Client: A lone tryptophan sits in this site, among leucines, isoleucines and several charged side chains. The target is a type II RES/Xre toxin-antitoxin system antitoxin from Segetibacter sp. 3557_3, or possibly one domain of it.

The target sequence is: MKSIETLPHSVKTESQTLDIIALLKEGISYSNFDKIYRELPLTLADWASFLGTTTRTLQRWKKADAVLPSLSAERIVEIFQLYKLGVEVLGADGFKKWLHSNVEALGGKQPIEFLSNSQGINLVRTKLGRIQHGILA

The starting design, an 82-residue minibinder, is: MSIDEELDELERLINEFLKLKNNGKSSFEEVIKSFKKVMKKIRYLYQNVKDPKQRKRLHSLIFKLWKDGGGDLDEFMEYYNQ

Folding the sequences together gives this model.
């Protein structure tokens, strides 16, 4: 089964969709999540917020190497895919800086403020996707 | 024109676009024409820049455009993408 870090930033084929479905059905262990956590410029507190939980709960899951709740696994996939898109468009340093910048197209708010729910993640993804589409045609 | 010269030109085009967009008297046609020049240059450079330092500069210029471009940028992008 494929690891999270091998997923494309956008899903274009039925086969890719089925791979994500299989990954989510198998579940994501904390050790798999930890690979993503180490790669992304997000604090443990950020991740607790995004997953609707606490840092204490995340630490408990880490100690047990727990399989994360399915809603948490879906959020991790969403955020990782957003990261890959952002890196493609802005580069790693640029995307990190952008997450914490006041963005006029987002009403002057920081993109990181939107990552605690799927509608906010979709809004940020749509903004980056329009840029990516214009660059790549 | 060298890649560095193309990047210099992109920076100039972005600054010109932002100035026109923020001028309360510029017509939509003037602004969109300027935006098309910016996007055409970005598209060219994105396909042709391979050097990591030059790629980092390209990403910085794209970042500047989207950070400073404002709420209207979505409308310009939709028009450009038609």
């Amino acid at each position: 089964m494929k690891s999270i870090e091998t997923l494309p930033h956008s899903v274009k084929t039925e086969s890719q969709t089925l791979d994500i479905i299989a990954l989510l059905k198998e579940g994501i262990s904390y050790s798999n999540f930890d690979k993503i956590y180490r790669e992304l410029p997000l604090t443990l507190a950020d991740w607790a917020s995004f997953l609707g939980t606490t840092t204490r709960t995340l630490q408990r899951w880490k100690k047990a190497d727990a399989v994360l709740p399915s809603l948490s696994a879906e959020r991790i996939v969403e955020i990782f895919q957003l990261y890959k898109l952002g890196v493609e468009v802005l580069g790693a340093d640029g995307f990190k800086k952008w997450l914490h910048s006041n963005v006029e197209a987002l009403g002057g708010k920081q993109p990181i403020e939107f990552l605690s729910n799927s509608q906010g993640i979709n809004l940020v993804r749509t903004k980056l996707g329009r840029i990516q589409h214009g660059i790549l045609a | 024109m060298s890649i560095d010269e193309e990047l210099d030109e992109l920076e100039r085009l972005i600054n010109e676009f932002l100035k026109l967009k923020n001028n309360g008297k510029s017509s939509f046609e003037e602004v969109i024409k300027s935006f098309k020049k910016v996007m055409k240059k970005i598209r060219y450079l994105y396909q042709n820049v391979k050097d990591p330092k030059q790629r980092k500069r390209l990403h910085s210029l794209i970042f500047k455009l989207w950070k400073d471009g404002g709420g209207d940028l979505d409308e310009f992008m939709e028009y450009y993408n038609q």

How does it sit on the target?

Consultant: The binder's second, third and fourth helices cover a mostly helical surface that includes that tryptophan, Trp98. Any residue numbered above 82 is the target's, and the rest are the binder's. All structures and outcomes here come from computation, with no experiment behind them.

Client: What does I62V do?

Consultant: Predicted binding is essentially unchanged, so the starting design stays. Ile62, in the third helix, rests against the target's Leu90 and Ile135. Valine is similarly branched and hydrophobic, and may do the same job, but this candidate has no reliable modelled pose to confirm it.

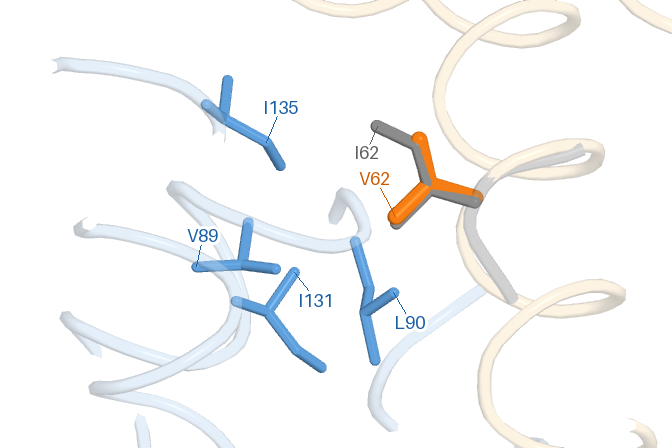
I62V is shown near the target's Leu90 and Ile135, with the old side chain gray, the new one orange and target residues blue. In every panel, a dashed line is a polar contact in that particular model; the text follows the consensus of the predictions, so the two can differ.

Client: And I42V/F63M?

Consultant: The pair makes no real difference in silico and is not kept. Ile42, in the second helix, touches Ile135, while Phe63, in the third, lies against Lys97 and Trp98. Both replacements stay hydrophobic, but their placement is uncertain, and their separate effects are unknown.

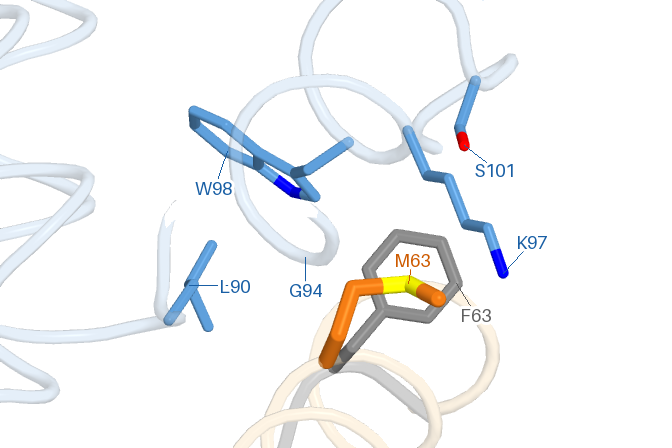
F63M is shown with the target's Leu90, Lys97 and Trp98.

Client: How about Y46Q?

Consultant: It is predicted to bind more weakly. Tyr46, in the second helix, hydrogen bonds to the backbone of Glu88 and leans on Ile135 and Leu136. The new pose is unresolved, but polar glutamine is probably a poor substitute for a ring against that nonpolar surface.

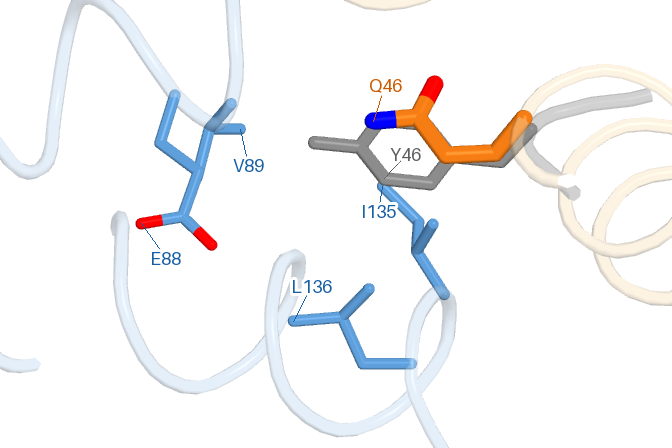
Y46Q is shown beside the target's Glu88, Ile135 and Leu136.

Client: What happens with K56R?

Consultant: That is a predicted loss. Lys56, in the third helix, forms a salt bridge with Asp93. Arginine keeps the positive charge, so shape or reach may matter, though without a trustworthy pose the cause stays open.

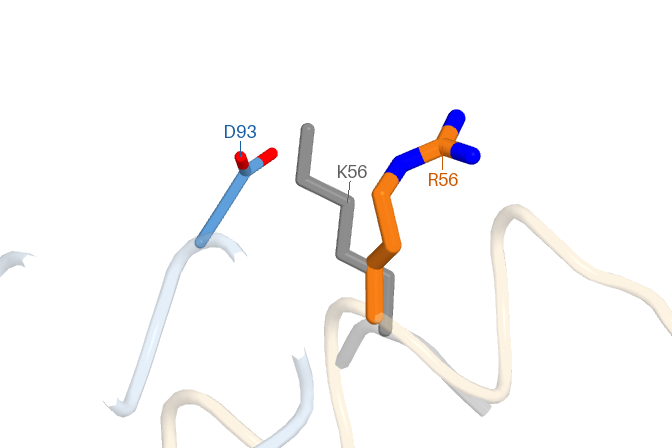
K56R is shown with the target's Asp93.

Client: What about H59N?

Consultant: It underperforms in silico. His59, one helical turn along, lies against Leu90 and Gly91. Asparagine may cover that patch less well than a flat ring does, but the model cannot place this candidate with confidence.

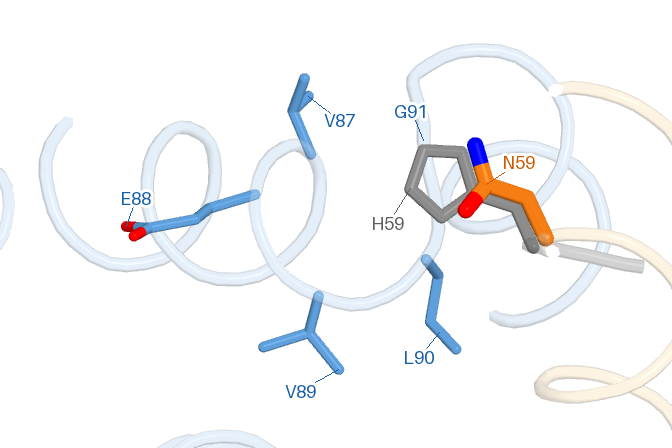
H59N is shown near the target's Leu90 and Gly91.

Client: How does G69V/G71E fare?

Consultant: It is predicted to impair binding. Gly69, at the end of the third helix, grazes Glu104, and Gly71, in the following loop, grazes Glu104 and Ala105. Side chains could strain this turn, or the new glutamate could repel Glu104. With no dependable pose, neither mutation can be singled out.

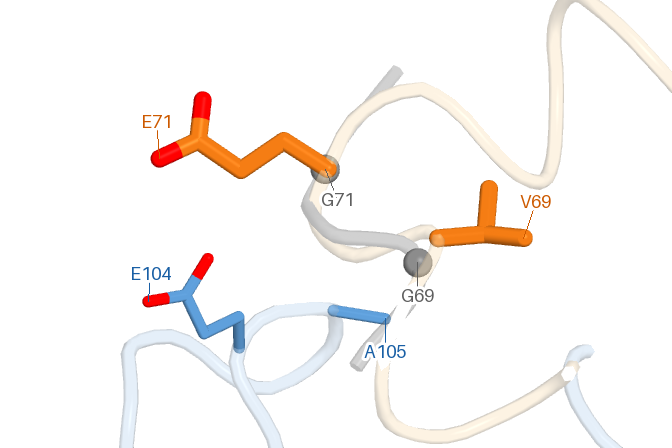
G69V/G71E is shown alongside the target's Glu104 and Ala105.

Client: And D74L?

Consultant: The candidate is predicted to bind more weakly. Asp74, in the fourth helix, makes salt bridges with Lys127 and Arg130. Leucine cannot pair with those charges, which is the likely reason, although its pose is uncertain.

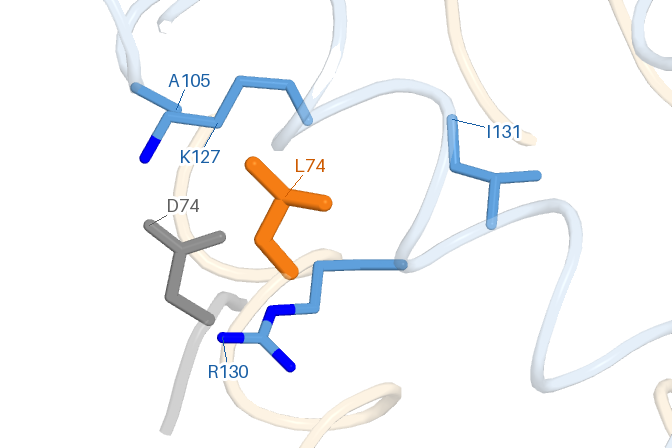
D74L is shown with the target's Lys127 and Arg130.

Client: What comes of E78D/N81F?

Consultant: Predicted binding holds level, and the starting design remains the best design so far. In the fourth helix, Asp78 keeps the salt bridge that Glu78 makes with Arg130, and Phe81 touches Gly134 as well as His133, which Asn81 already reaches. Asp74 gains a backbone hydrogen bond with Arg130 but stops packing against Lys127, so the changes may offset each other.

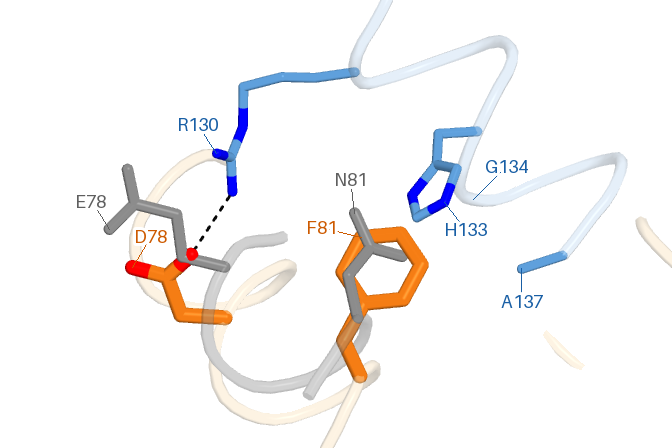
E78D/N81F is shown with the target's Arg130, His133 and Gly134.

Client: What does F63W do?

Consultant: It is predicted to diminish binding. The larger ring may not fit where Phe63 meets Lys97 and Trp98, though no convincing pose emerges to show a clash.

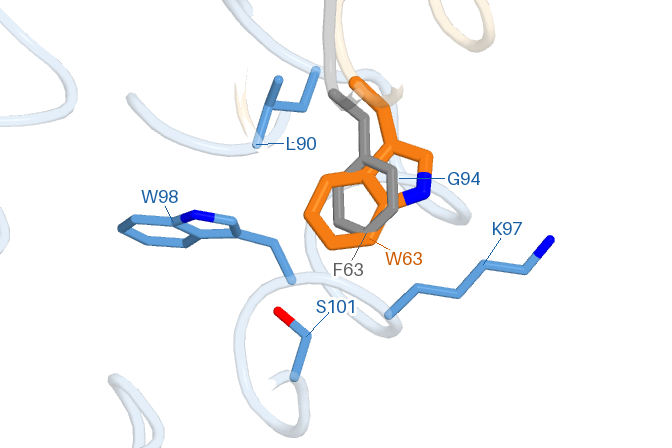
F63W is shown beside the target's Lys97 and Trp98.

Client: And W66I?

Consultant: It outperforms the starting design in silico and becomes the best design so far. Trp66, in the third helix, contacts Ile131, whereas Ile66 contacts both Ile131 and Trp98. Elsewhere, His59 gains a hydrogen bond to the backbone of Gly91, and Met77 reaches Ile131. The compact side chain seems to let the neighbouring binder residues settle against the target.

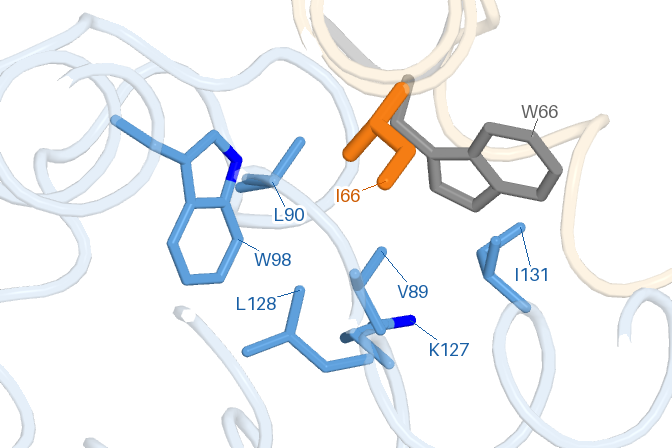
W66I is shown with the target's Trp98 and Ile131.

Client: What about M77E?

Consultant: There is no appreciable predicted change, so Met77 stays. From the fourth helix it lies against Arg130 and Ile131, and glutamate trades the Ile131 contact for a salt bridge with Arg130. The binder's Lys21 and Lys67 engage Glu104, but Tyr46 leaves Leu136 and Tyr80 leaves Gly134. The polar gains appear to balance the lost packing.

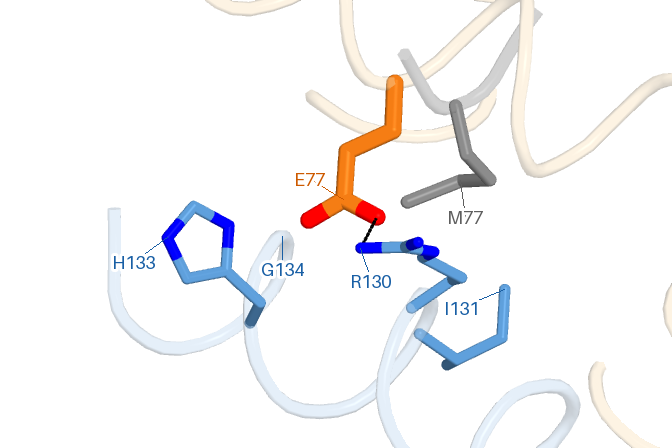
M77E is shown near the target's Arg130 and Ile131.

Client: How does I66Y compare?

Consultant: It is a predicted loss against the best design so far. Tyrosine puts a ring where Ile66 meets Trp98 and Ile131. Its pose is doubtful, but both aromatics at this position trail isoleucine, which suggests limited room.

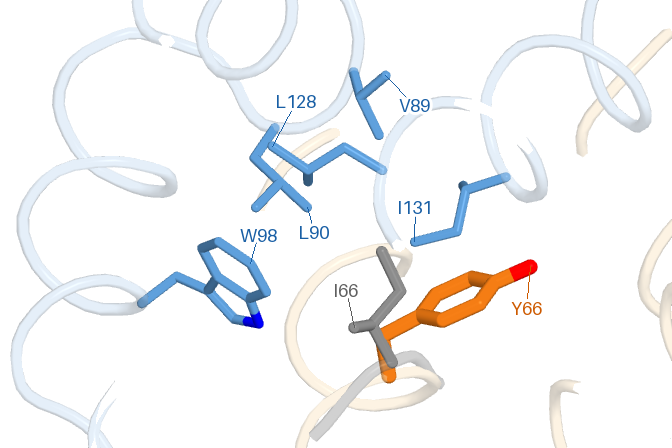
I66Y is shown with the target's Trp98 and Ile131.

Client: And F63L?

Consultant: It is predicted to bind far more tightly, and it is carried forward with W66I. Leu63 touches Leu90, Lys97 and Trp98, just as Phe63 does in the W66I design, while the His59 hydrogen bond moves from the backbone of Gly91 to that of Leu90. Those contacts alone do not explain so large a gain. Branched leucine may simply fit better than a ring or the unbranched methionine, though methionine appears only alongside another mutation and with Trp66.

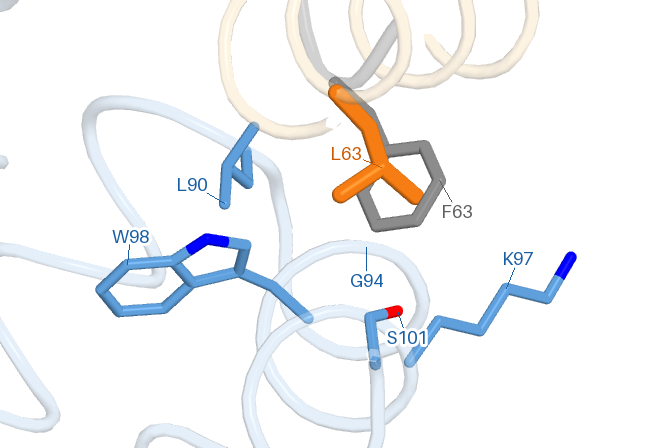
F63L is shown among the target's Leu90, Lys97 and Trp98.

Client: What happens with L63F/E78I?

Consultant: This candidate underperforms in silico. Phe63 keeps Lys97 and Trp98 but here misses Leu90. Ile78 still touches Arg130 without the salt bridge, and Lys67 loses contact with Ser101. Undoing F63L probably accounts for some of the drop, so the cost of removing the charge is unclear.

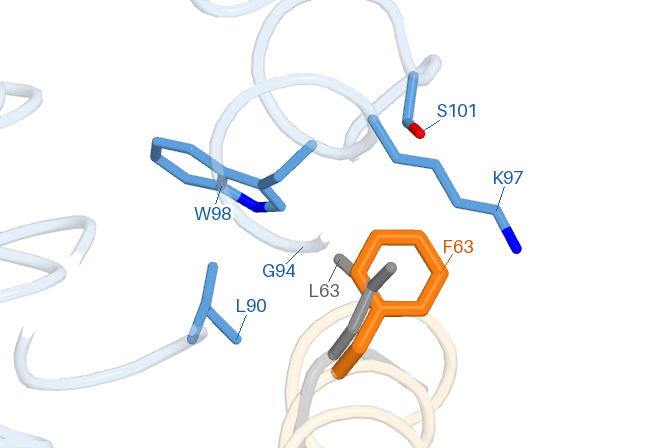
L63F is shown with the target's Leu90, Lys97 and Trp98.

Client: How about Y46F/N81D?

Consultant: The pair is predicted to improve binding, and both mutations join the best design so far. Phe46 gives up the Glu88 hydrogen bond and the Leu136 contact, and sits against Val89 and Ile135. Asn81 hydrogen bonds to His133 and the backbone of Arg130 at this stage, whereas Asp81 only skims His133 and Gly134.

Elsewhere, Lys21 gains a salt bridge with Glu104, and Lys67 a backbone-to-backbone hydrogen bond with it, while packing is lost between Ile66 and Trp98 and between Glu78 and Arg130. Neither mutation can take the credit alone. Together with Y46Q, the result suggests that the ring at position 46 matters more than its hydroxyl.

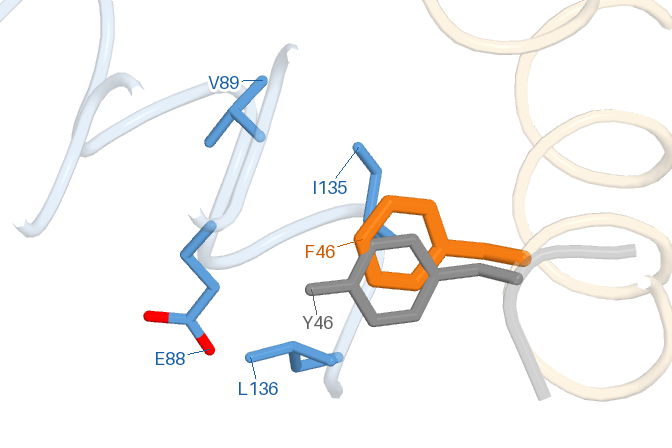
Y46F is shown with the target's Glu88, Val89, Ile135 and Leu136.

Client: What does I62W/K67T do?

Consultant: It is predicted to diminish binding sharply. Ile62 contacts Leu90, and Lys67, also in the third helix, contacts Ser101 and bonds to the Glu104 backbone. Tryptophan may crowd the hydrophobic centre, and threonine may lose Ser101 or unsettle the helix. No credible pose is available, and the two effects cannot be separated.

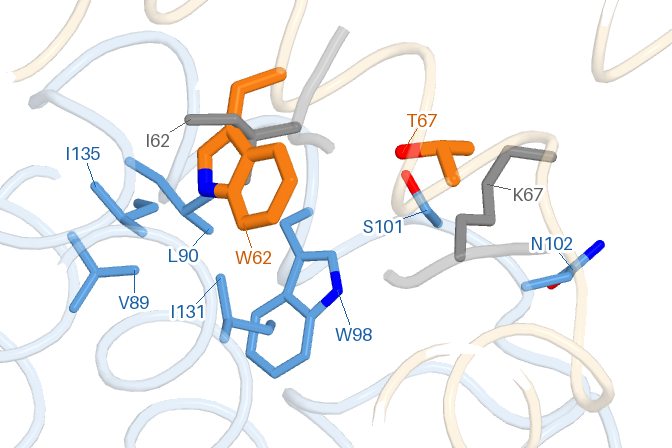
I62W/K67T is shown near the target's Leu90, Trp98 and Ser101.

Client: And M39I?

Consultant: It is predicted to impair binding, so Met39 stays. From the second helix, methionine lies against Gly134, which isoleucine hardly reaches, and Tyr80 loses its own contact there. Glycine has no side chain to offer, so a long, flexible partner probably covers it better.

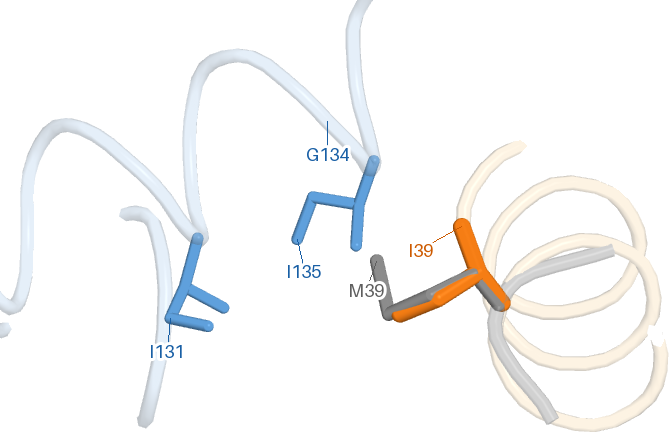
M39I is shown with the target's Ile131, Gly134 and Ile135.

Client: Which design comes out best overall?

Consultant: The one carrying Y46F/F63L/W66I/N81D. It is predicted to bind far more tightly than the starting design, and its interface is modelled with confidence.

Its sequence is: MSIDEELDELERLINEFLKLKNNGKSSFEEVIKSFKKVMKKIRYLFQNVKDPKQRKRLHSLILKLIKDGGGDLDEFMEYYDQ

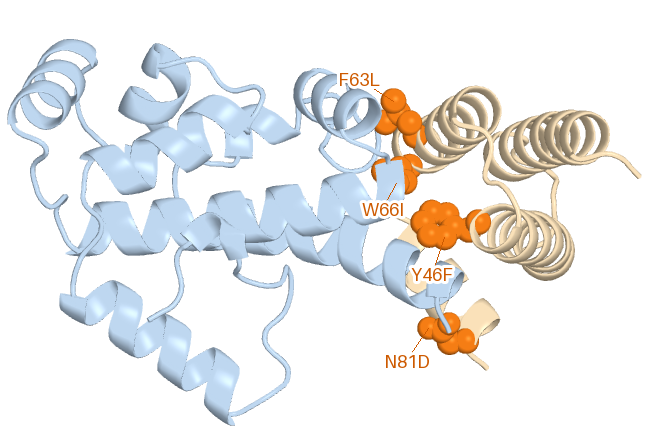
The whole final complex is shown with the target pale blue, the binder pale orange and the side chains that differ from the start as orange spheres.

Client: So what does this target want from a binder?

Consultant: The predictions favor compact, branched hydrophobic side chains at the centre: Leu63 against the target's Leu90 and Trp98, Ile66 against Ile131, and Ile62 against Leu90. Around them, they favor Phe46 on Val89 and Ile135, His59 on Leu90 and Gly91, and the long Met39 over Gly134.

At the rim, they favor complementary charges, with Lys56 facing Asp93 and Asp74 facing Lys127. Glu78 with Arg130 and Lys21 with Glu104 follow that pattern, though their individual value is not established. Position 77 accepts methionine or glutamate.

The predictions argue against aromatic rings at binder positions 63 and 66, glutamine at 46, asparagine at 59, leucine at 74, and the seemingly mild K56R and M39I. They also disfavor the pairs G69V/G71E and, strongly, I62W/K67T.